The starting design was a 122-residue nanobody set against a putative transcriptional regulator from Frankia. All structures here were computed, and every change in binding was a prediction rather than a measurement.

Target sequence: MRAKSAVGDEGGPSGDGPNGVVGLNGVVGPIGGGPADTRAAAVLAVRDDATCRVREILDRVGDKWTLTVVSELGRGSQRFTELRRAVPGISQRMLTATLRGLERDGLVRRTVHPVVPPRVDYELTELGRTLLDTAWALMSWALEHMDQIDVARQEYDGR

Starting nanobody: QVQLVESGGGVVQAGGSLRLSCAASGSGVFIYNVAWYRQAPGNVRRLVAAIKLTSGKTNYEDSVRGRFTISRDNAENTVSLQMNSLKPEDTAIYYCNVKVLDLSSGSVDESWGQGTQVTVSS

Backbone model:
Amino acid sequence: MRAKSAVGDEGGPSGDGPNGVVGLNGVVGPIGGGPADTRAAAVLAVRDDATCRVREILDRVGDKWTLTVVSELGRGSQRFTELRRAVPGISQRMLTATLRGLERDGLVRRTVHPVVPPRVDYELTELGRTLLDTAWALMSWALEHMDQIDVARQEYDGR
Amino acid sequence: QVQLVESGGGVVQAGGSLRLSCAASGSGVFIYNVAWYRQAPGNVRRLVAAIKLTSGKTNYEDSVRGRFTISRDNAENTVSLQMNSLKPEDTAIYYCNVKVLDLSSGSVDESWGQGTQVTVSS
Repeated sequence: MRAKSAVGDEGGPSGDGPNGVVGLNGVVGPIGGGPADTRAAAVLAVRDDATCRVREILDRVGDKWTLTVVSELGRGSQRFTELRRAVPGISQRMLTATLRGLERDGLVRRTVHPVVPPRVDYELTELGRTLLDTAWALMSWALEHMDQIDVARQEYDGR
Repeated sequence: QVQLVESGGGVVQAGGSLRLSCAASGSGVFIYNVAWYRQAPGNVRRLVAAIKLTSGKTNYEDSVRGRFTISRDNAENTVSLQMNSLKPEDTAIYYCNVKVLDLSSGSVDESWGQGTQVTVSS
């Protein structure tokens, strides 16, 4: 079993932009620290690269541009310019980076139609649709509980 | 930003029925609550019925409970108000109201329809 060496030199932490992938070192999954349970340790240390990839997906769900673009593609296939118009405030650079990341993860399909001039369409894959449903469930939870959370915050802050 | 289309108003005799519809759409928003309000001449606008799209929970003004039903049509992405056993005091302009989460800013907002007249004659 490989020890999780996420405590390596974390030099130069500046530059962790909101869209950067920040590793959730040792946060994903239960950290028992149970030193002698070999079977449990093997399960918790499934694969370091698989754990890193799950963190990347979790970070993507928390990104506002990703959520907005995925939500718009839930309405159907769209061209780049249609998406940019539908997502106020997104720059061309940000939309390009967002779509590229989504395509790389298999959440979005990019199709180039052989016409003149070429037409490029973006659409959710089946996997992308499941991410949209999951994100909507999380947003729904947040919206349903914001008043309760606000009350709790006020009580905490008033102590 | 949010486009609201109301339909279904009109004139009906007491004891009759009408069905109002509200279709709401918009880019970059998550619509999470739809409500119907009404305003009779000389009165303030008052809640009639609401549905939270997150939970399906409904809420009704006491005077319409049991006669009016707010419901969601997921296939058509609309919210309807079925109004049965209509009375002359139900005569009002009925307004659709939606609450939205702007996905890019994280802010919540609301939008109103233009209103549709419902007239119940005795």

Residues are numbered sequentially along each chain, not by an antibody scheme. The nanobody sat on a mostly helical surface. In CDR1, the backbones of Gly26 and Gly28 hydrogen-bonded to the target's Arg75 and Glu72, while Phe30 and Tyr32 leaned on its Leu143. CDR2 met the target at Ser140, and CDR3 laid Leu101 and Leu103 across the target's Leu143, Met139 and Thr68. Each candidate was built from the best design so far, called the template, and compared with it.

## Candidate 1: Thr54Ser

Thr54, in CDR2, rested against the target's Ser140. The Thr54Ser substitution reduced predicted affinity, and the template stayed. The candidate had no reliable pose, so contacts cannot explain the cost of removing one methyl group.

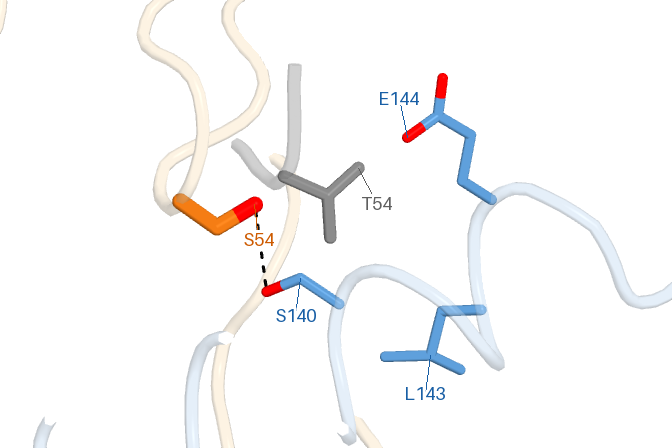
Thr54Ser, with the old side chain in gray, the new one in orange and the target's Ser140, Leu143 and Glu144 in blue. In every panel, a dashed line is a polar contact in that particular model; some don't hold up in repeat predictions, and the text doesn't count them.

## Candidate 2: Ser104Ile

Ser104, in CDR3, only grazed the target's Lys64, Trp65, Thr68 and Pro88. For the binder carrying Ser104Ile, association was computed to be favored, and it became the template. Isoleucine settled against the first three, probably because a larger hydrophobic side chain can cover the tryptophan ring and the lysine's carbon stem.

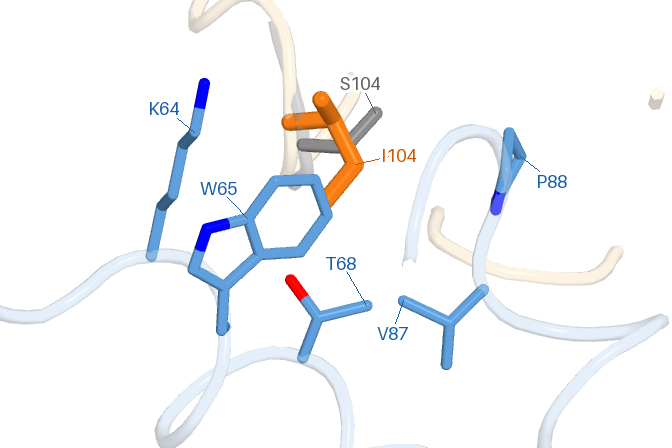
Ser104Ile beside the target's Lys64, Trp65, Thr68 and Pro88.

## Candidate 3: Gly28Pro + Val29Ile + Ile104Leu

Gly28 made backbone hydrogen bonds to the target's Glu72 and Ala86, Val29 brushed Glu72, and Ile104 lay against Lys64, Trp65 and Thr68. With these substitutions, modelled association seemed to deteriorate, and they were dropped.

Pro28 touched Glu72 but made neither bond, and Ile29 skimmed the target's Arg75. Leu104 traded Lys64 for Val87 and Pro88, while the binder's Leu103 lost Thr68. Proline lacks a backbone NH to donate, making it a plausible but unproven culprit.

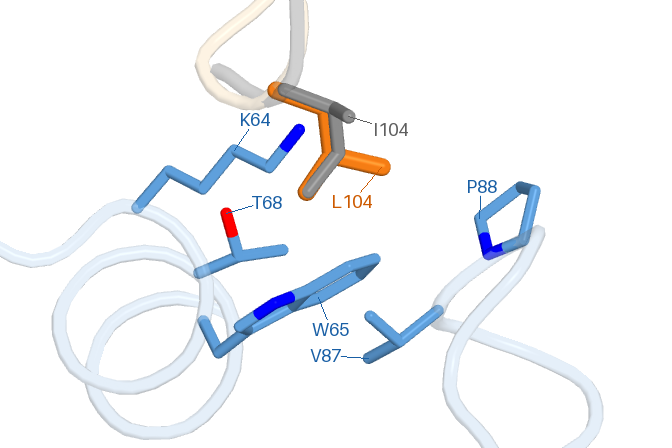
Ile104Leu among the target's Lys64, Trp65, Thr68, Val87 and Pro88.

## Candidate 4: Tyr32Arg + Thr54Asp

Tyr32 covered the target's Leu143, while Thr54 touched Ser140 and, in this template, hydrogen-bonded to Glu144. What the pair produced was far weaker predicted binding, and it was discarded. No dependable pose emerged. Either a charge beside the leucine or an acid beside the glutamate could have been responsible.

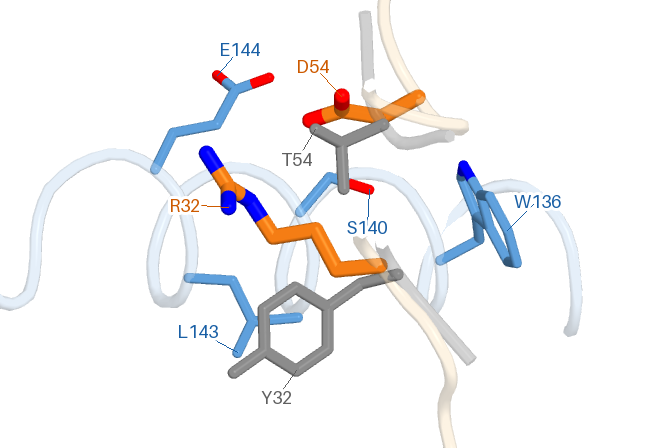
Tyr32Arg + Thr54Asp laid onto the template's pose, near the target's Ser140, Leu143 and Glu144.

## Candidate 5: Gly28Val

Gly28 tied CDR1 to the target's Glu72 and Ala86 through its backbone. Engineered into the template, Gly28Val loosened computed binding and was not kept. Valine made neither hydrogen bond and hardly reached Glu72, and the binder's Ser27 came away from Ala86. A branched side chain probably kept the loop from approaching closely.

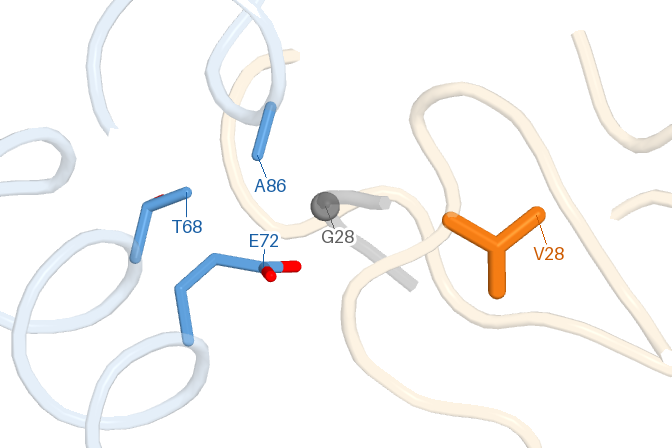
Gly28Val near the target's Thr68, Glu72 and Ala86.

## Candidate 6: Gly28Ile + Phe30Tyr + Ile104Tyr

Gly28 supplied its backbone bonds, Phe30 sat on the target's Trp136, Met139 and Leu143, and Ile104 met Lys64, Trp65 and Thr68. Had these substitutions been adopted, the target would have been held far more weakly, by prediction. The pose was uncertain. Enlarging three contact residues may have crowded the interface, though none can be singled out.

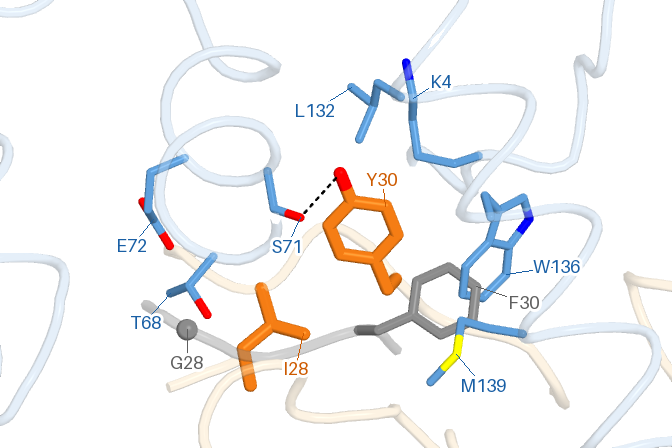
Phe30Tyr and Gly28Ile, with target residues including Thr68, Glu72, Trp136 and Met139.

## Candidate 7: Phe30His

Phe30 occupied the hydrophobic patch formed by the target's Trp136, Met139 and Leu143. The Phe30His substitution lowered predicted affinity and was set aside. There was no trustworthy pose to inspect, but a polar ring is likely a poor match for so greasy a surface.

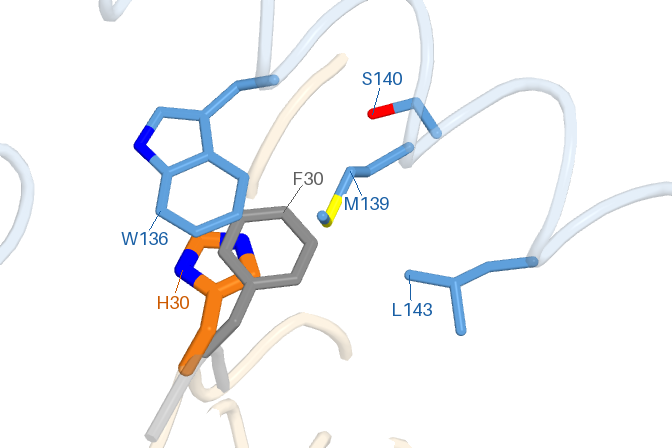
Phe30His beside the target's Trp136, Met139 and Leu143.

## Candidate 8: Ile104Ala

Ile104 pressed against the target's Lys64, Trp65 and Thr68. With Ile104Ala, modelled association was disfavored relative to the template, which kept its isoleucine. Alanine lost Trp65 and only brushed the other two, suggesting that this site needs reach as well as nonpolar character.

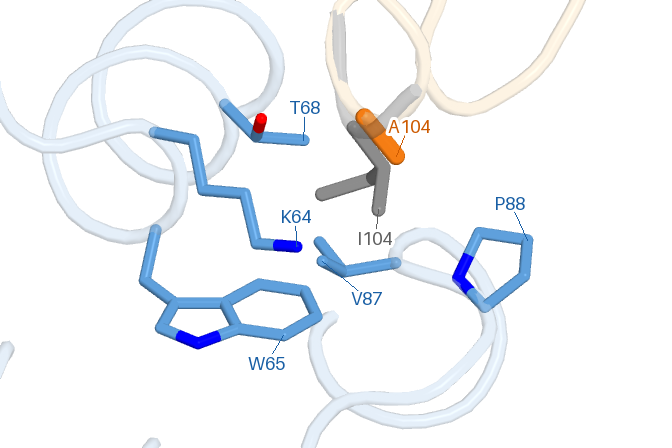
Ile104Ala near the target's Lys64, Trp65 and Thr68.

## Candidate 9: Phe30Met + Lys52Phe

Phe30 lay on the target's Trp136, Met139 and Leu143, whereas Lys52, in CDR2, had no lasting contact. With both substitutions, predicted association seemed to improve, and this became the template.

Met30 kept all three partners and added the target's Ser140, and Phe52 leaned on Glu144. The binder's Thr54 and Ser55 gained hydrogen bonds to Ser140 and Glu144, respectively. Flexible methionine may have fitted the patch while phenylalanine helped seat CDR2, but their contributions were not separated.

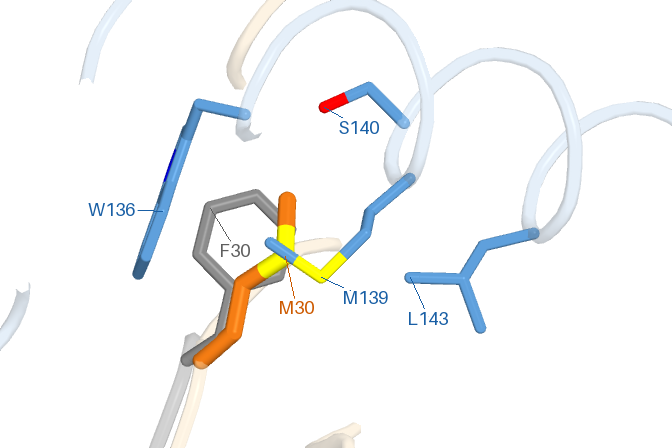
Phe30Met against the target's Trp136, Met139, Ser140 and Leu143.

## Candidate 10: Gly28Ala + Thr54Gly + Val100Phe

Gly28's backbone bonded to the target's Glu72, Thr54 touched and hydrogen-bonded to Ser140, and Val100, in CDR3, had no steady partner. What the trio produced was tighter computed binding, and all three were carried forward.

Ala28 preserved the Glu72 bond, Gly54 only skimmed Ser140 and Glu144, and Phe100 stayed clear of the target. The binder's Ser55 gained a backbone hydrogen bond to Glu144. Glycine may have let CDR2 adjust, although the credit belongs to the set.

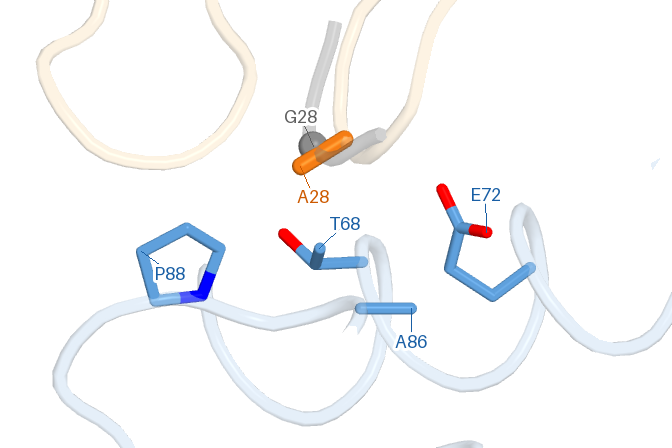
Gly28Ala near the target's Thr68, Glu72, Ala86 and Pro88.

## Candidate 11: Ile104Ala

In the new template, Ile104 nestled among the target's Trp65, Val87 and Pro88. Introduced here, Ile104Ala loosened predicted binding and was dropped. Alanine made a backbone hydrogen bond to the target's Lys64, which apparently could not repay the lost hydrophobic contact.

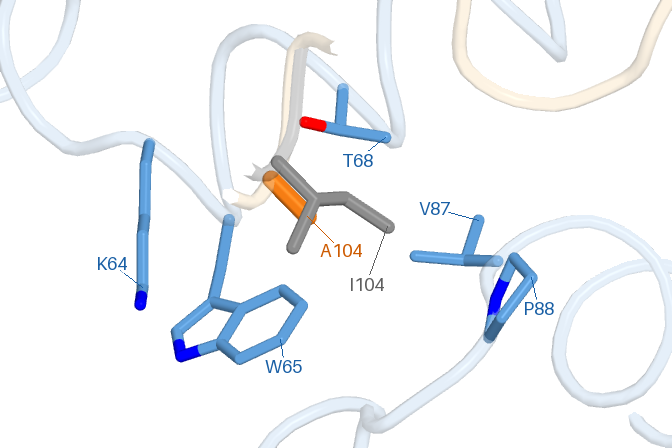
Ile104Ala beside the target's Lys64, Trp65, Val87 and Pro88.

## Candidate 12: Met30Phe + Phe52Lys + Ile104Ser

These substitutions restored three starting residues. Met30 had touched the target's Trp136 and Met139, Phe52 its Glu144, and Ile104 its Trp65, Val87 and Pro88. With the reversions, the target was predicted to be held far more weakly, so the template stood.

Phe30 added Ser140 and Leu143, Lys52 still met Glu144, and the binder's Gly54 gained a backbone bond to that glutamate. Ser104 exchanged its hydrophobic partners for a backbone bond to Lys64. That exchange probably contributed, but the contacts do not explain the size of the drop.

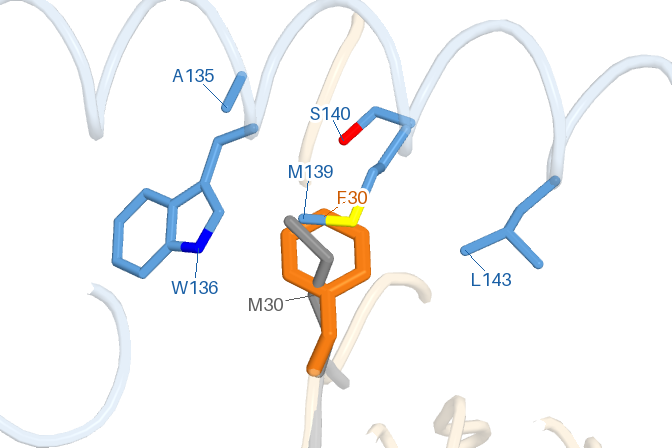
Met30Phe near the target's Trp136, Met139, Ser140 and Leu143.

## Candidate 13: Met30Phe + Lys99Arg + Ile104Ala

Met30 rested on the target's Trp136 and Met139, Ile104 on Trp65, Val87 and Pro88, and Lys99, in CDR3, had no steady contact. The substitutions reduced computed affinity and were not retained. Phe30 again spread to Ser140 and Leu143, Arg99 found no partner, and Ala104 bonded to Lys64 through its backbone. Ile104Ala had been costly alone, so this result says little about the other two.

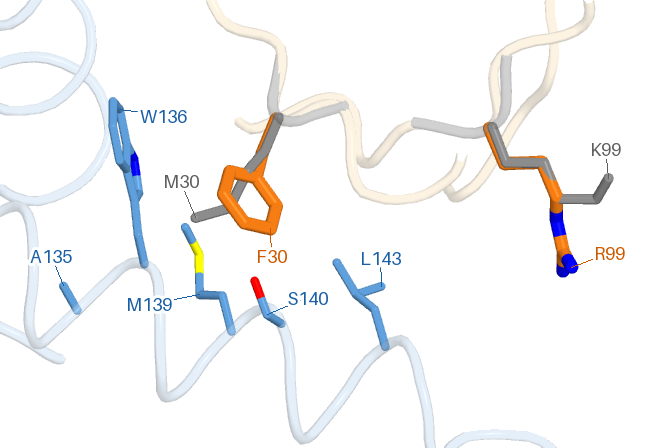
Met30Phe and Lys99Arg, with the target's Trp136, Met139, Ser140 and Leu143.

## Candidate 14: Ile104Ser

Ile104 bridged the target's Trp65, Val87 and Pro88. For the binder carrying Ile104Ser alone, predicted association was disfavored, and isoleucine remained. Serine offered just the backbone bond to Lys64. The binder's Leu103 also lost the target's Met139, and Ser55 its backbone bond to Glu144, suggesting that isoleucine helped steady the wider interface.

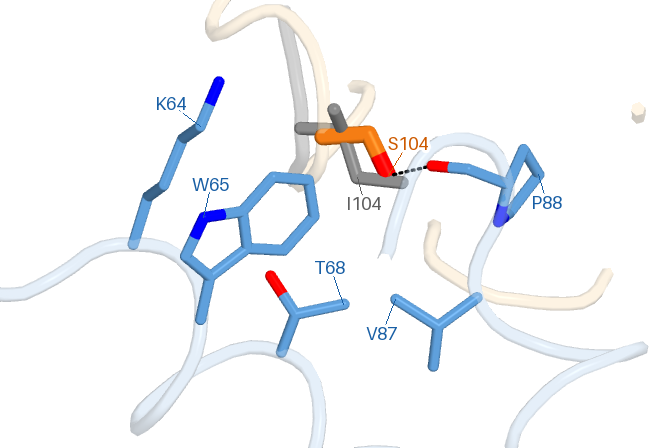
Ile104Ser among the target's Lys64, Trp65, Val87 and Pro88.

## Candidate 15: Leu103Ile

Leu103, in CDR3, spanned the target's Thr68 and Met139. With Leu103Ile, modelled association seemed to deteriorate, leaving the template unchanged. Isoleucine kept Thr68 but touched Leu67 instead of Met139, and the binder's Ser55 lost its backbone bond to Glu144. The two side chains are isomers, so the position of the branch probably mattered.

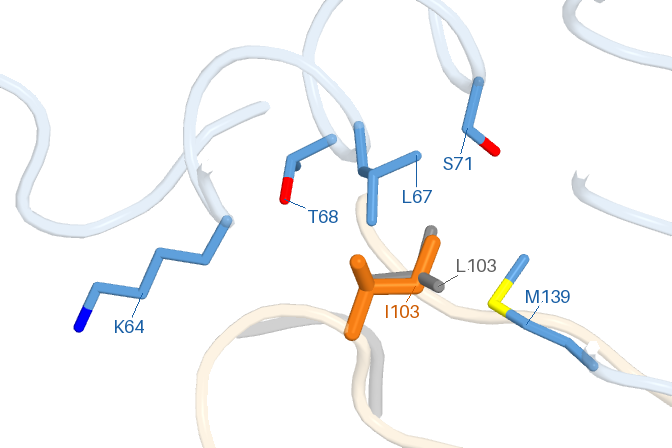
Leu103Ile near the target's Leu67, Thr68 and Met139.

## Candidate 16: Ile31Leu

Ile31, in CDR1, made no sustained contact with the target. What Ile31Leu produced was essentially unaltered predicted binding, and it was not adopted. Leu31 also stayed off the target, as might be expected of a conservative swap outside the interface. The binder's Leu103 gained contact with the target's Trp136, to no evident benefit.

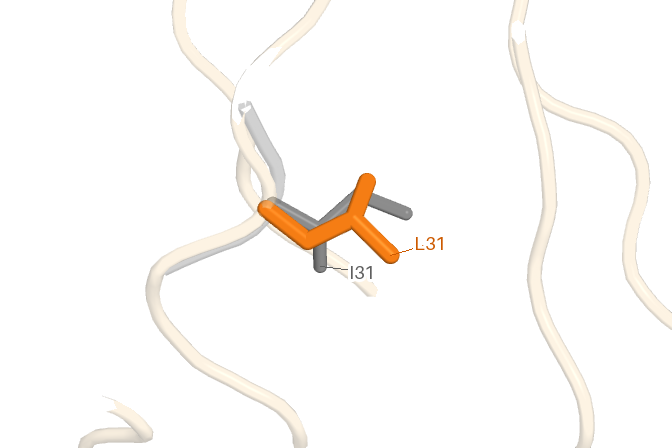
Ile31Leu, with no target residue close enough to be drawn.

## Candidate 17: Ala28Arg

Ala28 hydrogen-bonded through its backbone to the target's Glu72. Engineered into the template, Ala28Arg greatly loosened predicted binding and was discarded. Arginine reached the target's Thr68, Val87 and Pro88 and bonded to the Pro88 backbone, but the Glu72 bond disappeared. Its bulk may have displaced the loop and intruded on the patch used by the binder's Ile104.

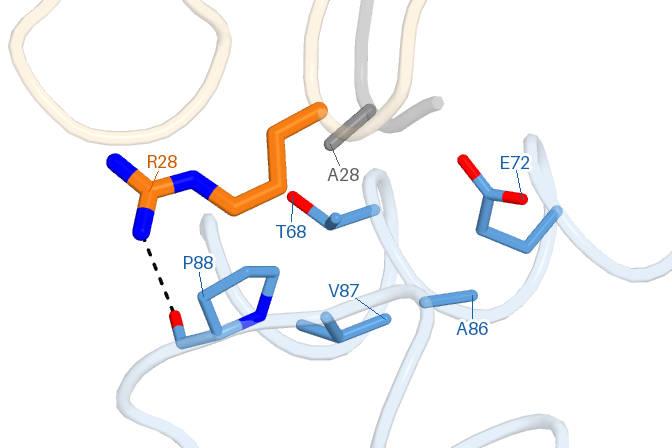
Ala28Arg among the target's Thr68, Glu72, Val87 and Pro88.

## The resulting design

The best design overall was candidate 10, carrying Gly28Ala + Phe30Met + Lys52Phe + Thr54Gly + Val100Phe + Ser104Ile. Its predicted binding was far better than the starting design's, and its interface was modelled with confidence.

Final nanobody: QVQLVESGGGVVQAGGSLRLSCAASGSAVMIYNVAWYRQAPGNVRRLVAAIFLGSGKTNYEDSVRGRFTISRDNAENTVSLQMNSLKPEDTAIYYCNVKFLDLISGSVDESWGQGTQVTVSS

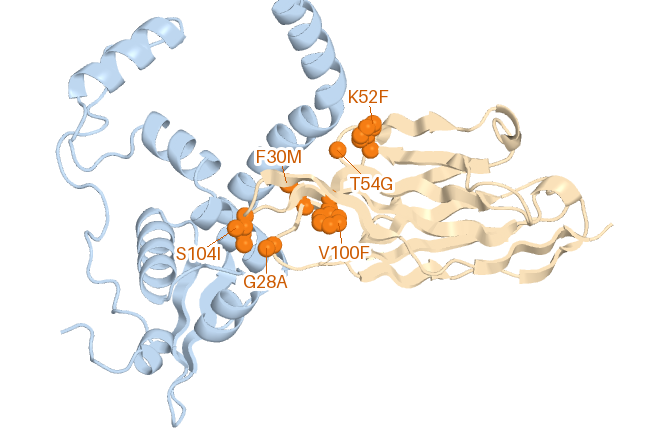
The final complex, with the target in pale blue, the binder in pale orange and side chains that differ from the start as orange spheres.

The predictions favored a binder that covers two hydrophobic patches. For the target's Trp65, Val87 and Pro88, they preferred isoleucine at binder position 104 over alanine or serine. For its Trp136, Met139 and Leu143, they favored nonpolar side chains: Met30 (or phenylalanine, but not histidine) and Leu103 rather than isoleucine, with Tyr32 and Leu101 alongside.

Around those patches, they favored a close backbone approach. Position 28 did best as glycine or alanine, preserving the bond to the target's Glu72, while valine and especially arginine were costly. In CDR2, Phe52 and hydrogen bonds from Ser55 engaged the target's Glu144, with Gly54 nearby, though Phe52 and Gly54 were introduced only in combinations. The predictions argued against adding charges at positions 32 and 54 together, and against giving up a well-fitted hydrophobic contact for an extra hydrogen bond.